# Reading a mixed greasy and charged surface: a minibinder against a DUF2750 domain protein

The target is a DUF2750 domain-containing protein from an unclassified Acinetobacter. The binder is an 82-residue minibinder whose helices and C-terminal tail lie against one face of it. That face poses a mixed chemical problem: greasy side chains sit among acids and lysines, so a binder must cover the first without stranding or repelling the second. Both the structures and the verdicts on binding here are computed; nothing has been measured.

Target sequence: MSDFIVTEQQIKAILALDGESRYRHFIKEVVGKDEIWVLGTEDSWHLVGDENEDELLPIWPAKEYVQLYADSRNILDAKPFSVSLEDFMLKHVEGLLDDNLGIAVFMTPDGAGTTPSLKQFVGDI

Starting binder sequence: MSDREEIELSAFAKRVARRYVRELFDMGMLDDESVLAYFRDRARNAPDPREREAARVLVEVFKVQIERWERENMDGRYRRRR

Predicted complex (target, then binder):
């Protein structure tokens, strides 16, 4: 009971924060839990982008937020998938650089998110 | 004991890893060969013995990550823009 109530209240409070505050929360949670969440399958990860073909890998601090995003966008063919922070830092950052991809940190169901440069992100971790 | 289990990093080793990534990023040296060489240099030459031990572990972790990455074709996950 109390754990469910606290978790639900925490999710609502976090999603109501502005982008800078959600970004700081993301950093704290990811460093503390040693995991980053993405949306995808075993073979490919969901990307977002704009009309200018700038593509971004959306990342989240917890499974619940990924699921909320996927549900809100009616994305049925993908699910939350976790990556250790070490794998992300040691391999995925380099892979994103090679493919000229950025990141979209903590996208909300409304489509808001923070898009730091990879340099800024690596520095903030 | 398992050869296939991921090596769990201490909180200190995780902080060391993040610092090394920042340094290598700033130098433009995030390719596998450069990362591995940097970790080996730190394992041998860092003045702090805790850092040397952390770097030794990071060498082994990274070697496992390289092999898994190649075996699992991880580069294909976002190059197809799915």
């Amino acid at each position: 009971m109390s754990d469910f109530i606290v978790t639900e209240q925490q999710i609502k409070a976090i999603l109501a924060l502005d982008g800078e505050s959600r970004y700081r929360h993301f950093i704290k949670e990811v460093v503390g839990k040693d995991e980053i969440w993405v949306l995808g399958t075993e073979d490919s990860w969901h990307l977002v982008g704009d009309e200018n073909e700038d593509e971004l890998l959306p990342i989240w601090p917890a499974k619940e937020y990924v699921q909320l995003y996927a549900d809100s966008r009616n994305i049925l063919d993908a699910k939350p998938f976790s990556v250790s922070l070490e794998d992300f830092m040691l391999k995925h950052v380099e892979g994103l650089l090679d493919d000229n991809l950025g990141i979209a940190v903590f996208m909300t169901p409304d489509g808001a998110g923070t898009t730091p440069s990879l340099k800024q992100f690596v520095g903030d971790i | 004991m398992s050869d296939r289990e991921e090596i769990e990093l201490s909180a200190f080793a995780k902080r060391v890893a993040r610092r090394y990534v920042r340094e290598l990023f700033d130098m433009g040296m995030l390719d596998d060969e450069s990362v591995l060489a940097y970790f080996r240099d730190r394992a041998r030459n860092a003045p702090d013995p805790r850092e040397r031990e952390a770097a030794r572990v990071l060498v082994e972790v990274f070697k496992v990550q390289i092999e898994r990455w190649e075996r699992e074709n991880m580069d294909g996950r976002y190059r197809r823009r799915r």

On the target, one helix supplies E86, D87, L90, K91, H92 and E94, and a loop supplies E42, D43 and W45. Each variant below carries one mutation and is compared with the reference, the best design so far. The starting binder is the first reference.

## The tail loop beside W45

Binder G76 sits in the C-terminal tail, where it makes only slight contact with target D43. What happens with G76→F, which puts a large aromatic ring where there was no side chain?

Result: The mutation is predicted to destabilize the complex strongly, so the reference stays as it is. F76 does reach D43, W45 and H92, but neighboring contacts rearrange: R77 loses its hydrogen bond to the backbone of E42, and F62 no longer touches K91. The likely reason is bulk, with the new ring disturbing a tail that already fits.

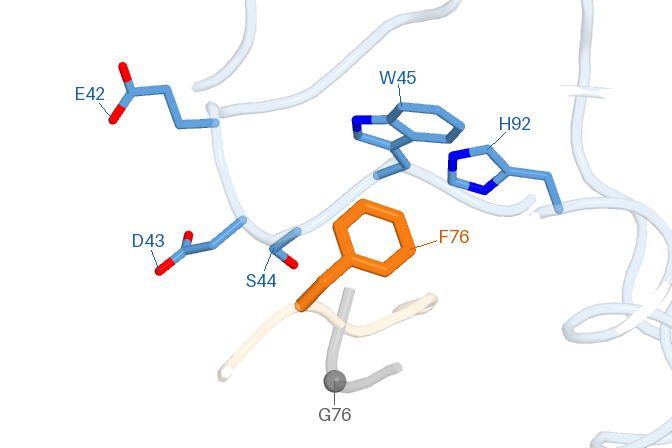
Close-up of G76→F, with the old residue in gray, the new side chain in orange and target residues E42, D43, S44, W45 and H92 in blue. Each close-up shows one of several predicted models, with close polar atoms joined by dashes; the text goes by what most predictions agree on, which may be fewer bonds.

## Helices 3 and 4 around K91

Binder Q65, on helix 4, hydrogen-bonds to target D87 and rests against L90. How does Q65→I fare, exchanging a polar amide for a greasy branched side chain?

Result: Predicted affinity increases, and I65 is carried forward in the reference. The contacts to D87 and L90 give way to one with K91, while R80 in the tail gains contact with E55. Perhaps a greasy side chain suits this partly buried spot better than an amide, though the contact list alone does not make the gain obvious.

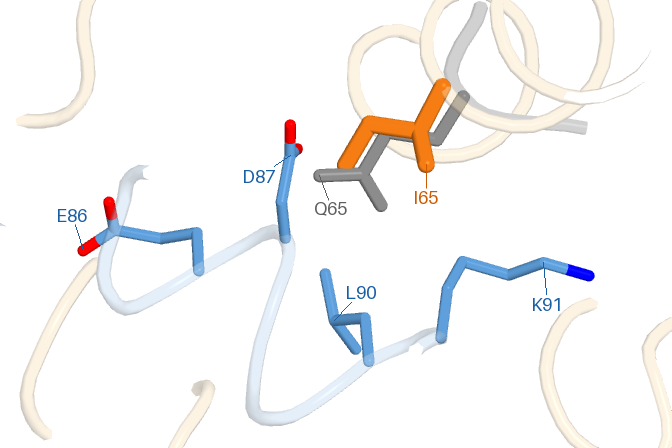
Close-up of Q65→I, with target residues E86, D87, L90 and K91.

Binder D32, on helix 3, forms a salt bridge with target K91. D32→E keeps the negative charge and lengthens the side chain by one carbon. Is the extra length tolerated?

Result: This variant is predicted to be very harmful, and the reference is unchanged. The model does not settle on a trustworthy placement, so no new contacts can be read. Charge is conserved, which leaves length as the likely culprit, but the contacts cannot confirm it.

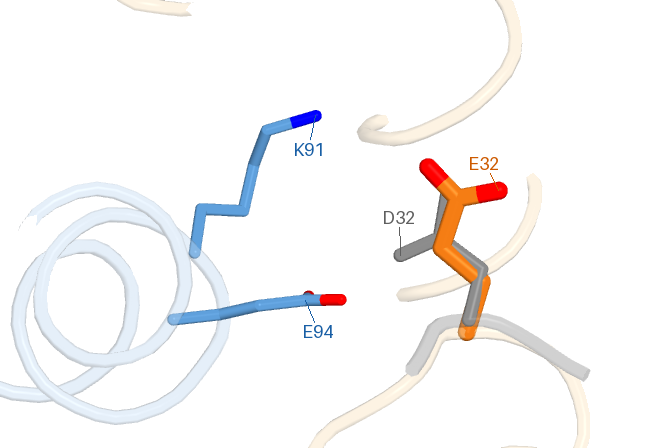
Close-up of D32→E, with target residues K91 and E94.

## The tail at H92 and helix 4 at L90

Binder Y78, in the tail, lies against target W45, G95, L96 and L101 and hydrogen-bonds to H92. What does Y78→H do, with its smaller and more polar ring?

Result: Predicted affinity decreases sharply, and Y78 stays in the reference. No reliable pose emerges, so the fate of the individual contacts is unknown. A plausible reason is that histidine is too polar for a spot lined by W45, L96 and L101.

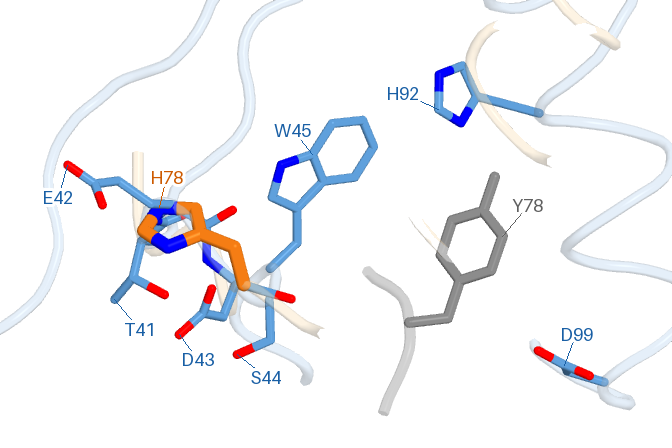
Close-up of Y78→H, the variant laid onto the earlier design's pose, with target residues T41, E42, D43, S44, W45, H92 and D99.

Binder F62, on helix 4, covers target L90 and K91. With F62→W, the side chain stays aromatic but grows. Does the larger ring system serve as well?

Result: The mutation is predicted to be harmful, though less drastically than the last one, and F62 is kept. W62 touches the same two residues, L90 and K91, so the contacts do not explain the loss. Tryptophan's extra size may simply fit less well here.

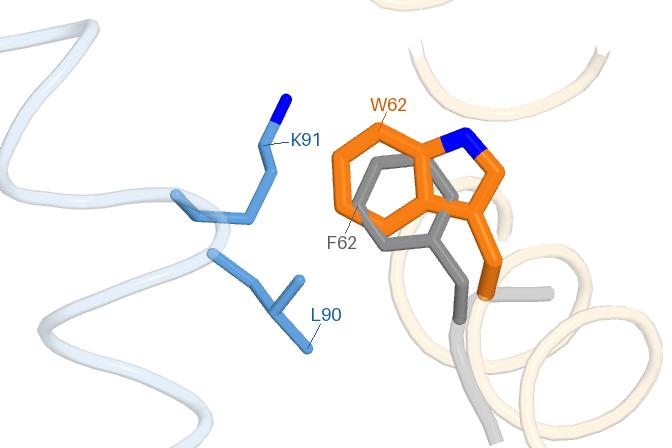
Close-up of F62→W, with target residues L90 and K91.

## Helix 2 beside I125 and D34

Binder R18, on helix 2, rests against I125, the last target residue. What follows from R18→K, which keeps the positive charge on a different side chain?

Result: The complex is predicted to be destabilized, and the reference keeps R18. K18 still touches I125 and even hydrogen-bonds to its backbone. Elsewhere, V21 loses L90 and R80 loses E55. Positive charge alone does not seem to replace arginine, but the local contacts do not show why.

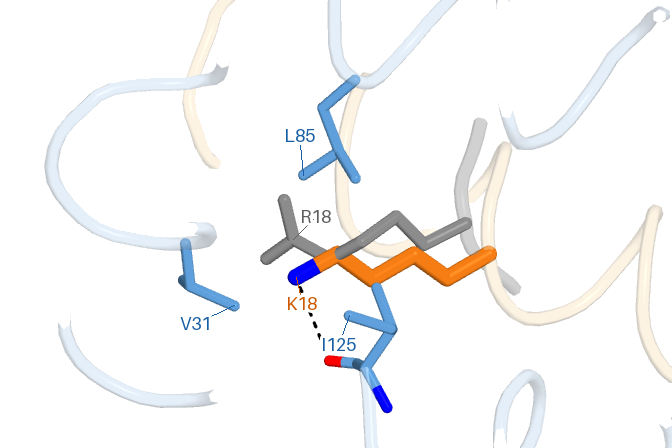
Close-up of R18→K, with target residues V31, L85 and I125.

One turn earlier on the same helix, binder K14 forms a salt bridge with target D34 and also lies against E86. K14→F removes the charge and adds a ring. How does that suit two acids?

Result: Predicted affinity falls steeply, so K14 remains. The modelled pose is too uncertain to give new contacts. The probable reason is electrostatic: phenylalanine cannot pair with D34, and it offers a greasy face to acidic neighbors.

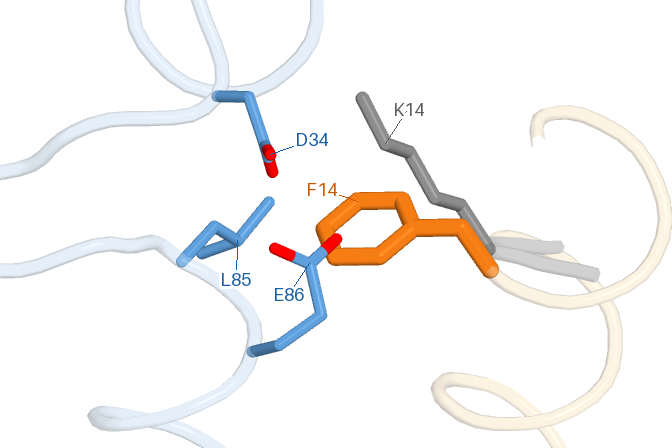
Close-up of K14→F, the variant laid onto the earlier design's pose, with target residues D34, L85 and E86.

## The tail at E42 and the loop at E94

Binder R77 uses its side chain to hydrogen-bond to the backbone of target E42. It also contacts W45 and shares a backbone-to-backbone hydrogen bond with it. What does the charge reversal R77→E do?

Result: It is predicted to be very harmful, and R77 is retained. The variant has no dependable pose to inspect. Like charges offer a likely reason, since E77 would bring a negative charge toward a stretch that already holds E42 and D43.

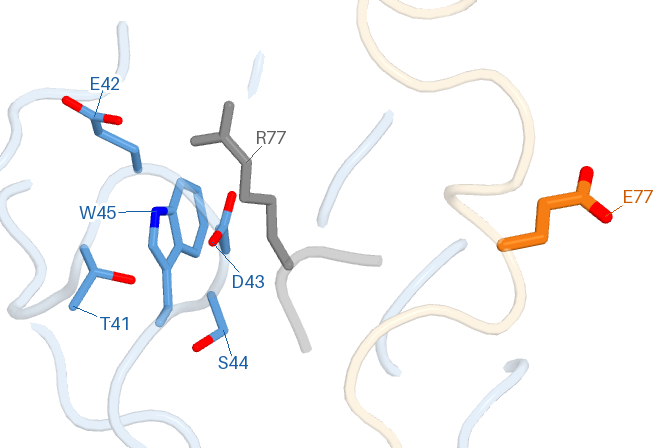
Close-up of R77→E, the variant laid onto the earlier design's pose, with target residues T41, E42, D43, S44 and W45.

Binder L30, in the loop between helices 2 and 3, lies against target E94. Can L30→A, a much smaller greasy residue, stand in for it?

Result: The complex is predicted to be strongly destabilized, and L30 stays. Again the model gives no placement firm enough to list contacts. Alanine probably leaves too little greasy surface at this point.

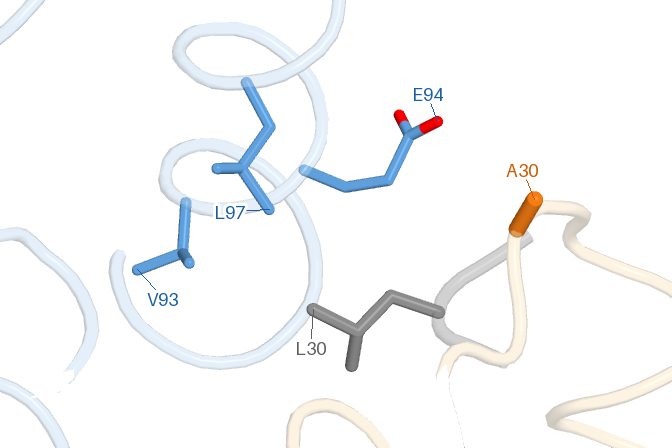
Close-up of L30→A, the variant laid onto the earlier design's pose, with target residues V93, E94 and L97.

## Helices 2 and 4 again

Binder R18 returns, still resting against target I125. This time R18→Q keeps a polar side chain but drops the charge. Does polarity suffice?

Result: Apparently not: the mutation is predicted to be very harmful, a heavier loss than with lysine, and the reference holds. No confident contacts can be assigned to Q18. Since lysine costs less than glutamine, positive charge probably matters here, even if it is not the whole story.

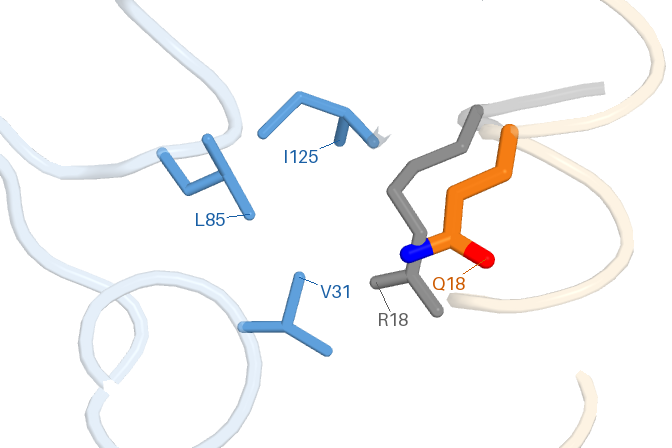
Close-up of R18→Q, the variant laid onto the earlier design's pose, with target residues V31, L85 and I125.

Binder F62 also returns, covering target L90 and K91. F62→D replaces its ring with a small acid. Could the nearby lysine make up for the lost greasy contact?

Result: Predicted affinity drops severely, and F62 is kept. D62 makes no lasting contact with the target, not even with K91. The whole pose shifts, and the salt bridge between D26 and K119 and the contact between L30 and E94 both disappear. Losing a large greasy side chain over L90 is the likely cause.

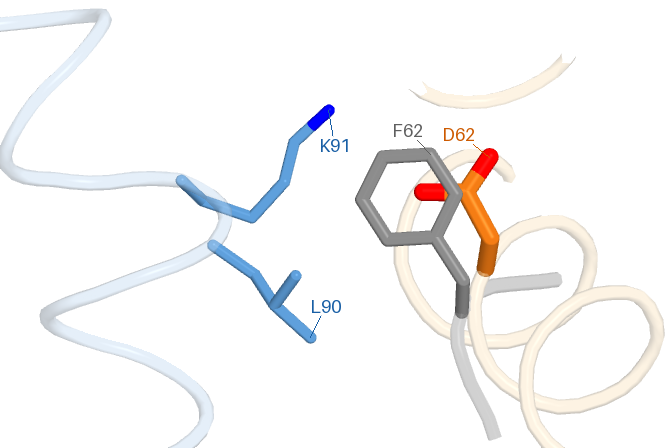
Close-up of F62→D, with target residues L90 and K91.

Binder R68, on helix 4, forms a salt bridge with target D87. What does the uncharged, greasy R68→L do to the complex?

Result: The variant is predicted to be far less stable, so R68 remains. Its binding pose cannot be trusted enough to describe. Leucine cannot pair with D87, and leaving that acid without its partner is a reasonable explanation.

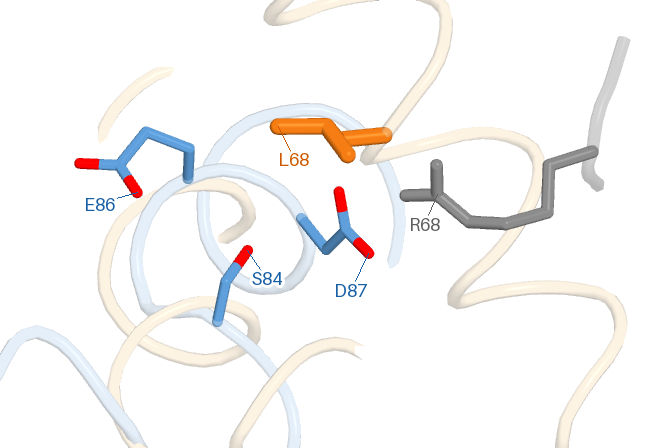
Close-up of R68→L, the variant laid onto the earlier design's pose, with target residues S84, E86 and D87.

Binder A17, on helix 2, makes no steady contact with the target. How does A17→M, a long and flexible greasy side chain, behave there?

Result: The mutation is predicted to stabilize the complex, and M17 joins I65 in the reference. M17 now touches E86 and L90. The added greasy surface against L90 probably helps.

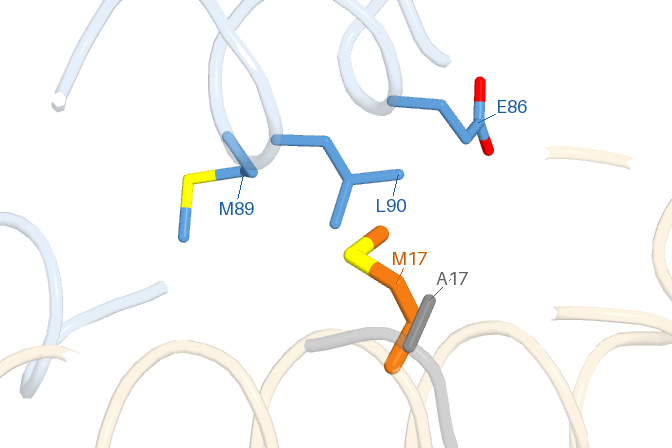
Close-up of A17→M, with target residues E86, M89 and L90.

## The loops again, from H92 to D77

Binder Y78 comes up once more, touching target W45, H92, G95, L96 and L101 and hydrogen-bonding to H92. Y78→I gives up both the ring and the hydroxyl. Are they needed?

Result: Predicted affinity hardly changes, and the reference keeps Y78. I78 holds on to W45, L96 and L101 and adds L47, but loses H92 and G95. Together with the histidine variant, this suggests that greasy character counts for more here than an aromatic ring.

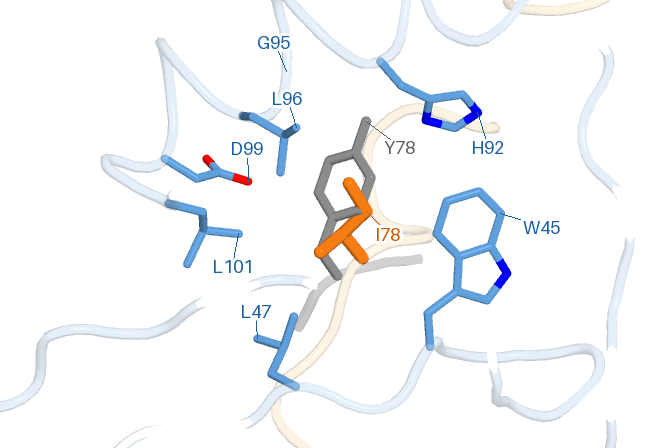
Close-up of Y78→I, with target residues W45, L47, H92, G95, L96, D99 and L101.

Binder L30, beside target E94, is now replaced by something larger. What does L30→F do with its wider greasy surface?

Result: It is predicted to be very harmful, and L30 stays. Yet F30 gains contacts, touching V93 and L97 as well as E94, so the contact list does not explain the loss. With alanine also unfavorable, a side chain of leucine's size may be what fits.

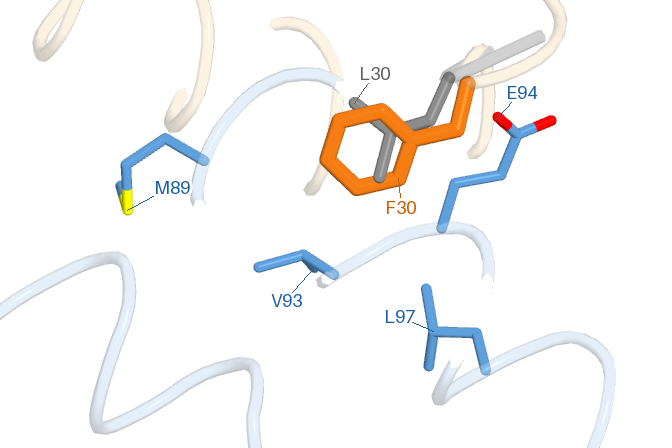
Close-up of L30→F, with target residues M89, V93, E94 and L97.

Binder R81, next to last in the chain, forms a salt bridge with target D77 in the current reference. Does R81→M, which gives up that charge pair, matter?

Result: The mutation is predicted to be harmless, with no real change in affinity, and R81 is kept. M81 leaves D77 and settles against S44, W45 and H46. New contact there may offset the lost salt bridge.

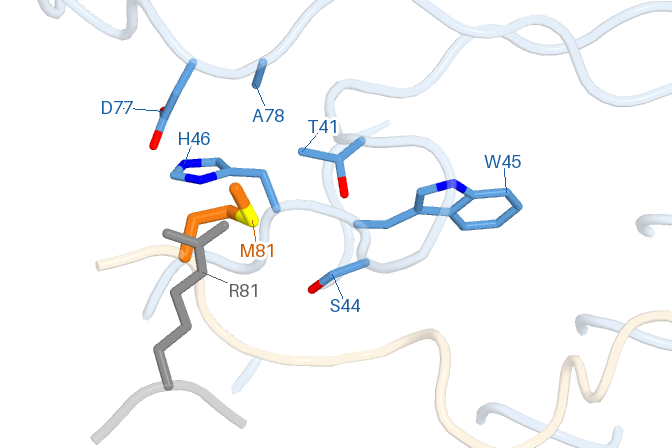
Close-up of R81→M, the old binder laid onto the new pose, with target residues T41, S44, W45, H46, D77 and A78.

## Helices 2 and 4 at M89 and H92

Binder V21, on helix 2, rests against target M89. What is the effect of V21→Q, which brings in a longer, polar side chain?

Result: Stability is predicted to stay about the same, so V21 remains. Q21 keeps its contact with M89 and adds a hydrogen bond to that residue's backbone. The new bond may balance the loss of a greasy side chain.

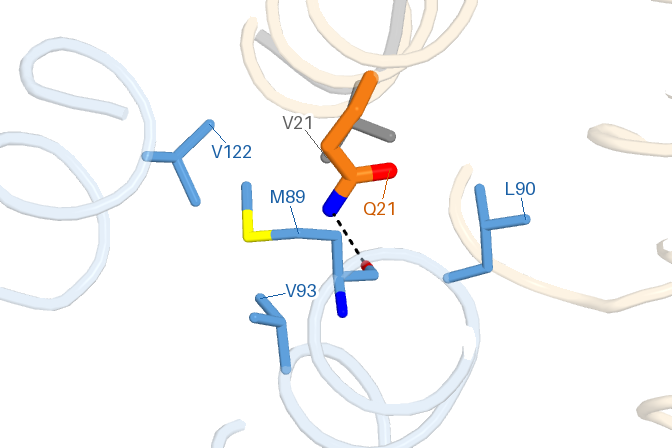
Close-up of V21→Q, with target residues M89, L90, V93 and V122.

Binder W69, on helix 4, covers target K91 and H92. How does W69→F compare, with a smaller ring that is still aromatic?

Result: The variant is predicted to be helpful, and F69 enters the reference beside I65 and M17. F69 keeps K91 and H92 and also touches D87. A smaller aromatic side chain may simply fit this crowded patch better.

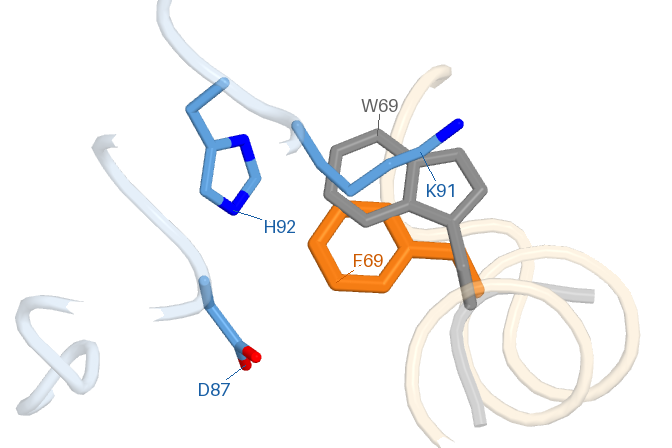
Close-up of W69→F, with target residues D87, K91 and H92.

## The final design

The overall best design is this last reference, with Q65→I, A17→M and W69→F. It is predicted to bind far better than the starting binder, with a confidently modelled interface. Whether it binds in reality is unknown.

Final binder sequence: MSDREEIELSAFAKRVMRRYVRELFDMGMLDDESVLAYFRDRARNAPDPREREAARVLVEVFKVIIERFERENMDGRYRRRR

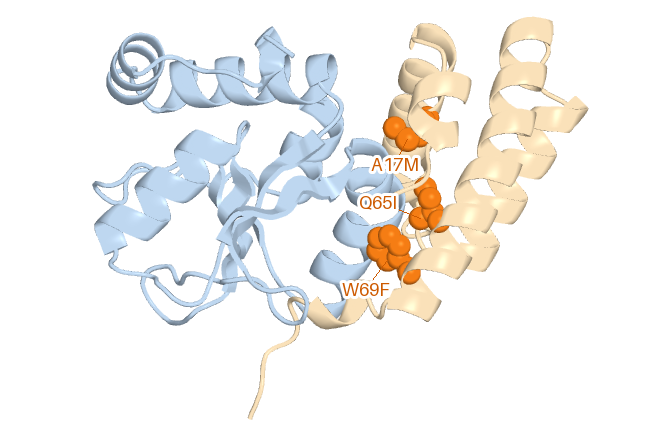
The whole final complex, with the target in pale blue, the binder in pale orange and the side chains that differ from the start shown as orange spheres.

## What this target wants from a binder

The predictions favor a greasy center with charges matched around it. Over L90 and K91, position 62 wants phenylalanine: tryptophan is predicted to be worse, and aspartate far worse. Nearby, isoleucine at 65, methionine at 17 and phenylalanine at 69 are each favored over the residue they replace.

The charged positions are less forgiving. K14 faces D34, R68 faces D87 and D32 faces K91, and every mutation tried at these sites is predicted to be strongly harmful. Even glutamate for D32 fails, so matching the charge may not be enough. At position 18, beside I125, arginine is preferred over lysine, and lysine over glutamine. R77 belongs near E42 and D43, where a negative charge is best avoided.

The loops call for attention to size. Leucine at 30 is favored over both alanine and phenylalanine, and glycine at 76 over phenylalanine. Position 78 accepts tyrosine or isoleucine but not histidine, which points to a greasy side chain.

Some positions are tolerant: V21→Q and R81→M change little, so they leave room for other needs. Residues such as F25, which fills a greasy patch at V93, L97 and V122, and D26, which pairs with K119, appear in the final interface but are never varied, so their importance remains an open question.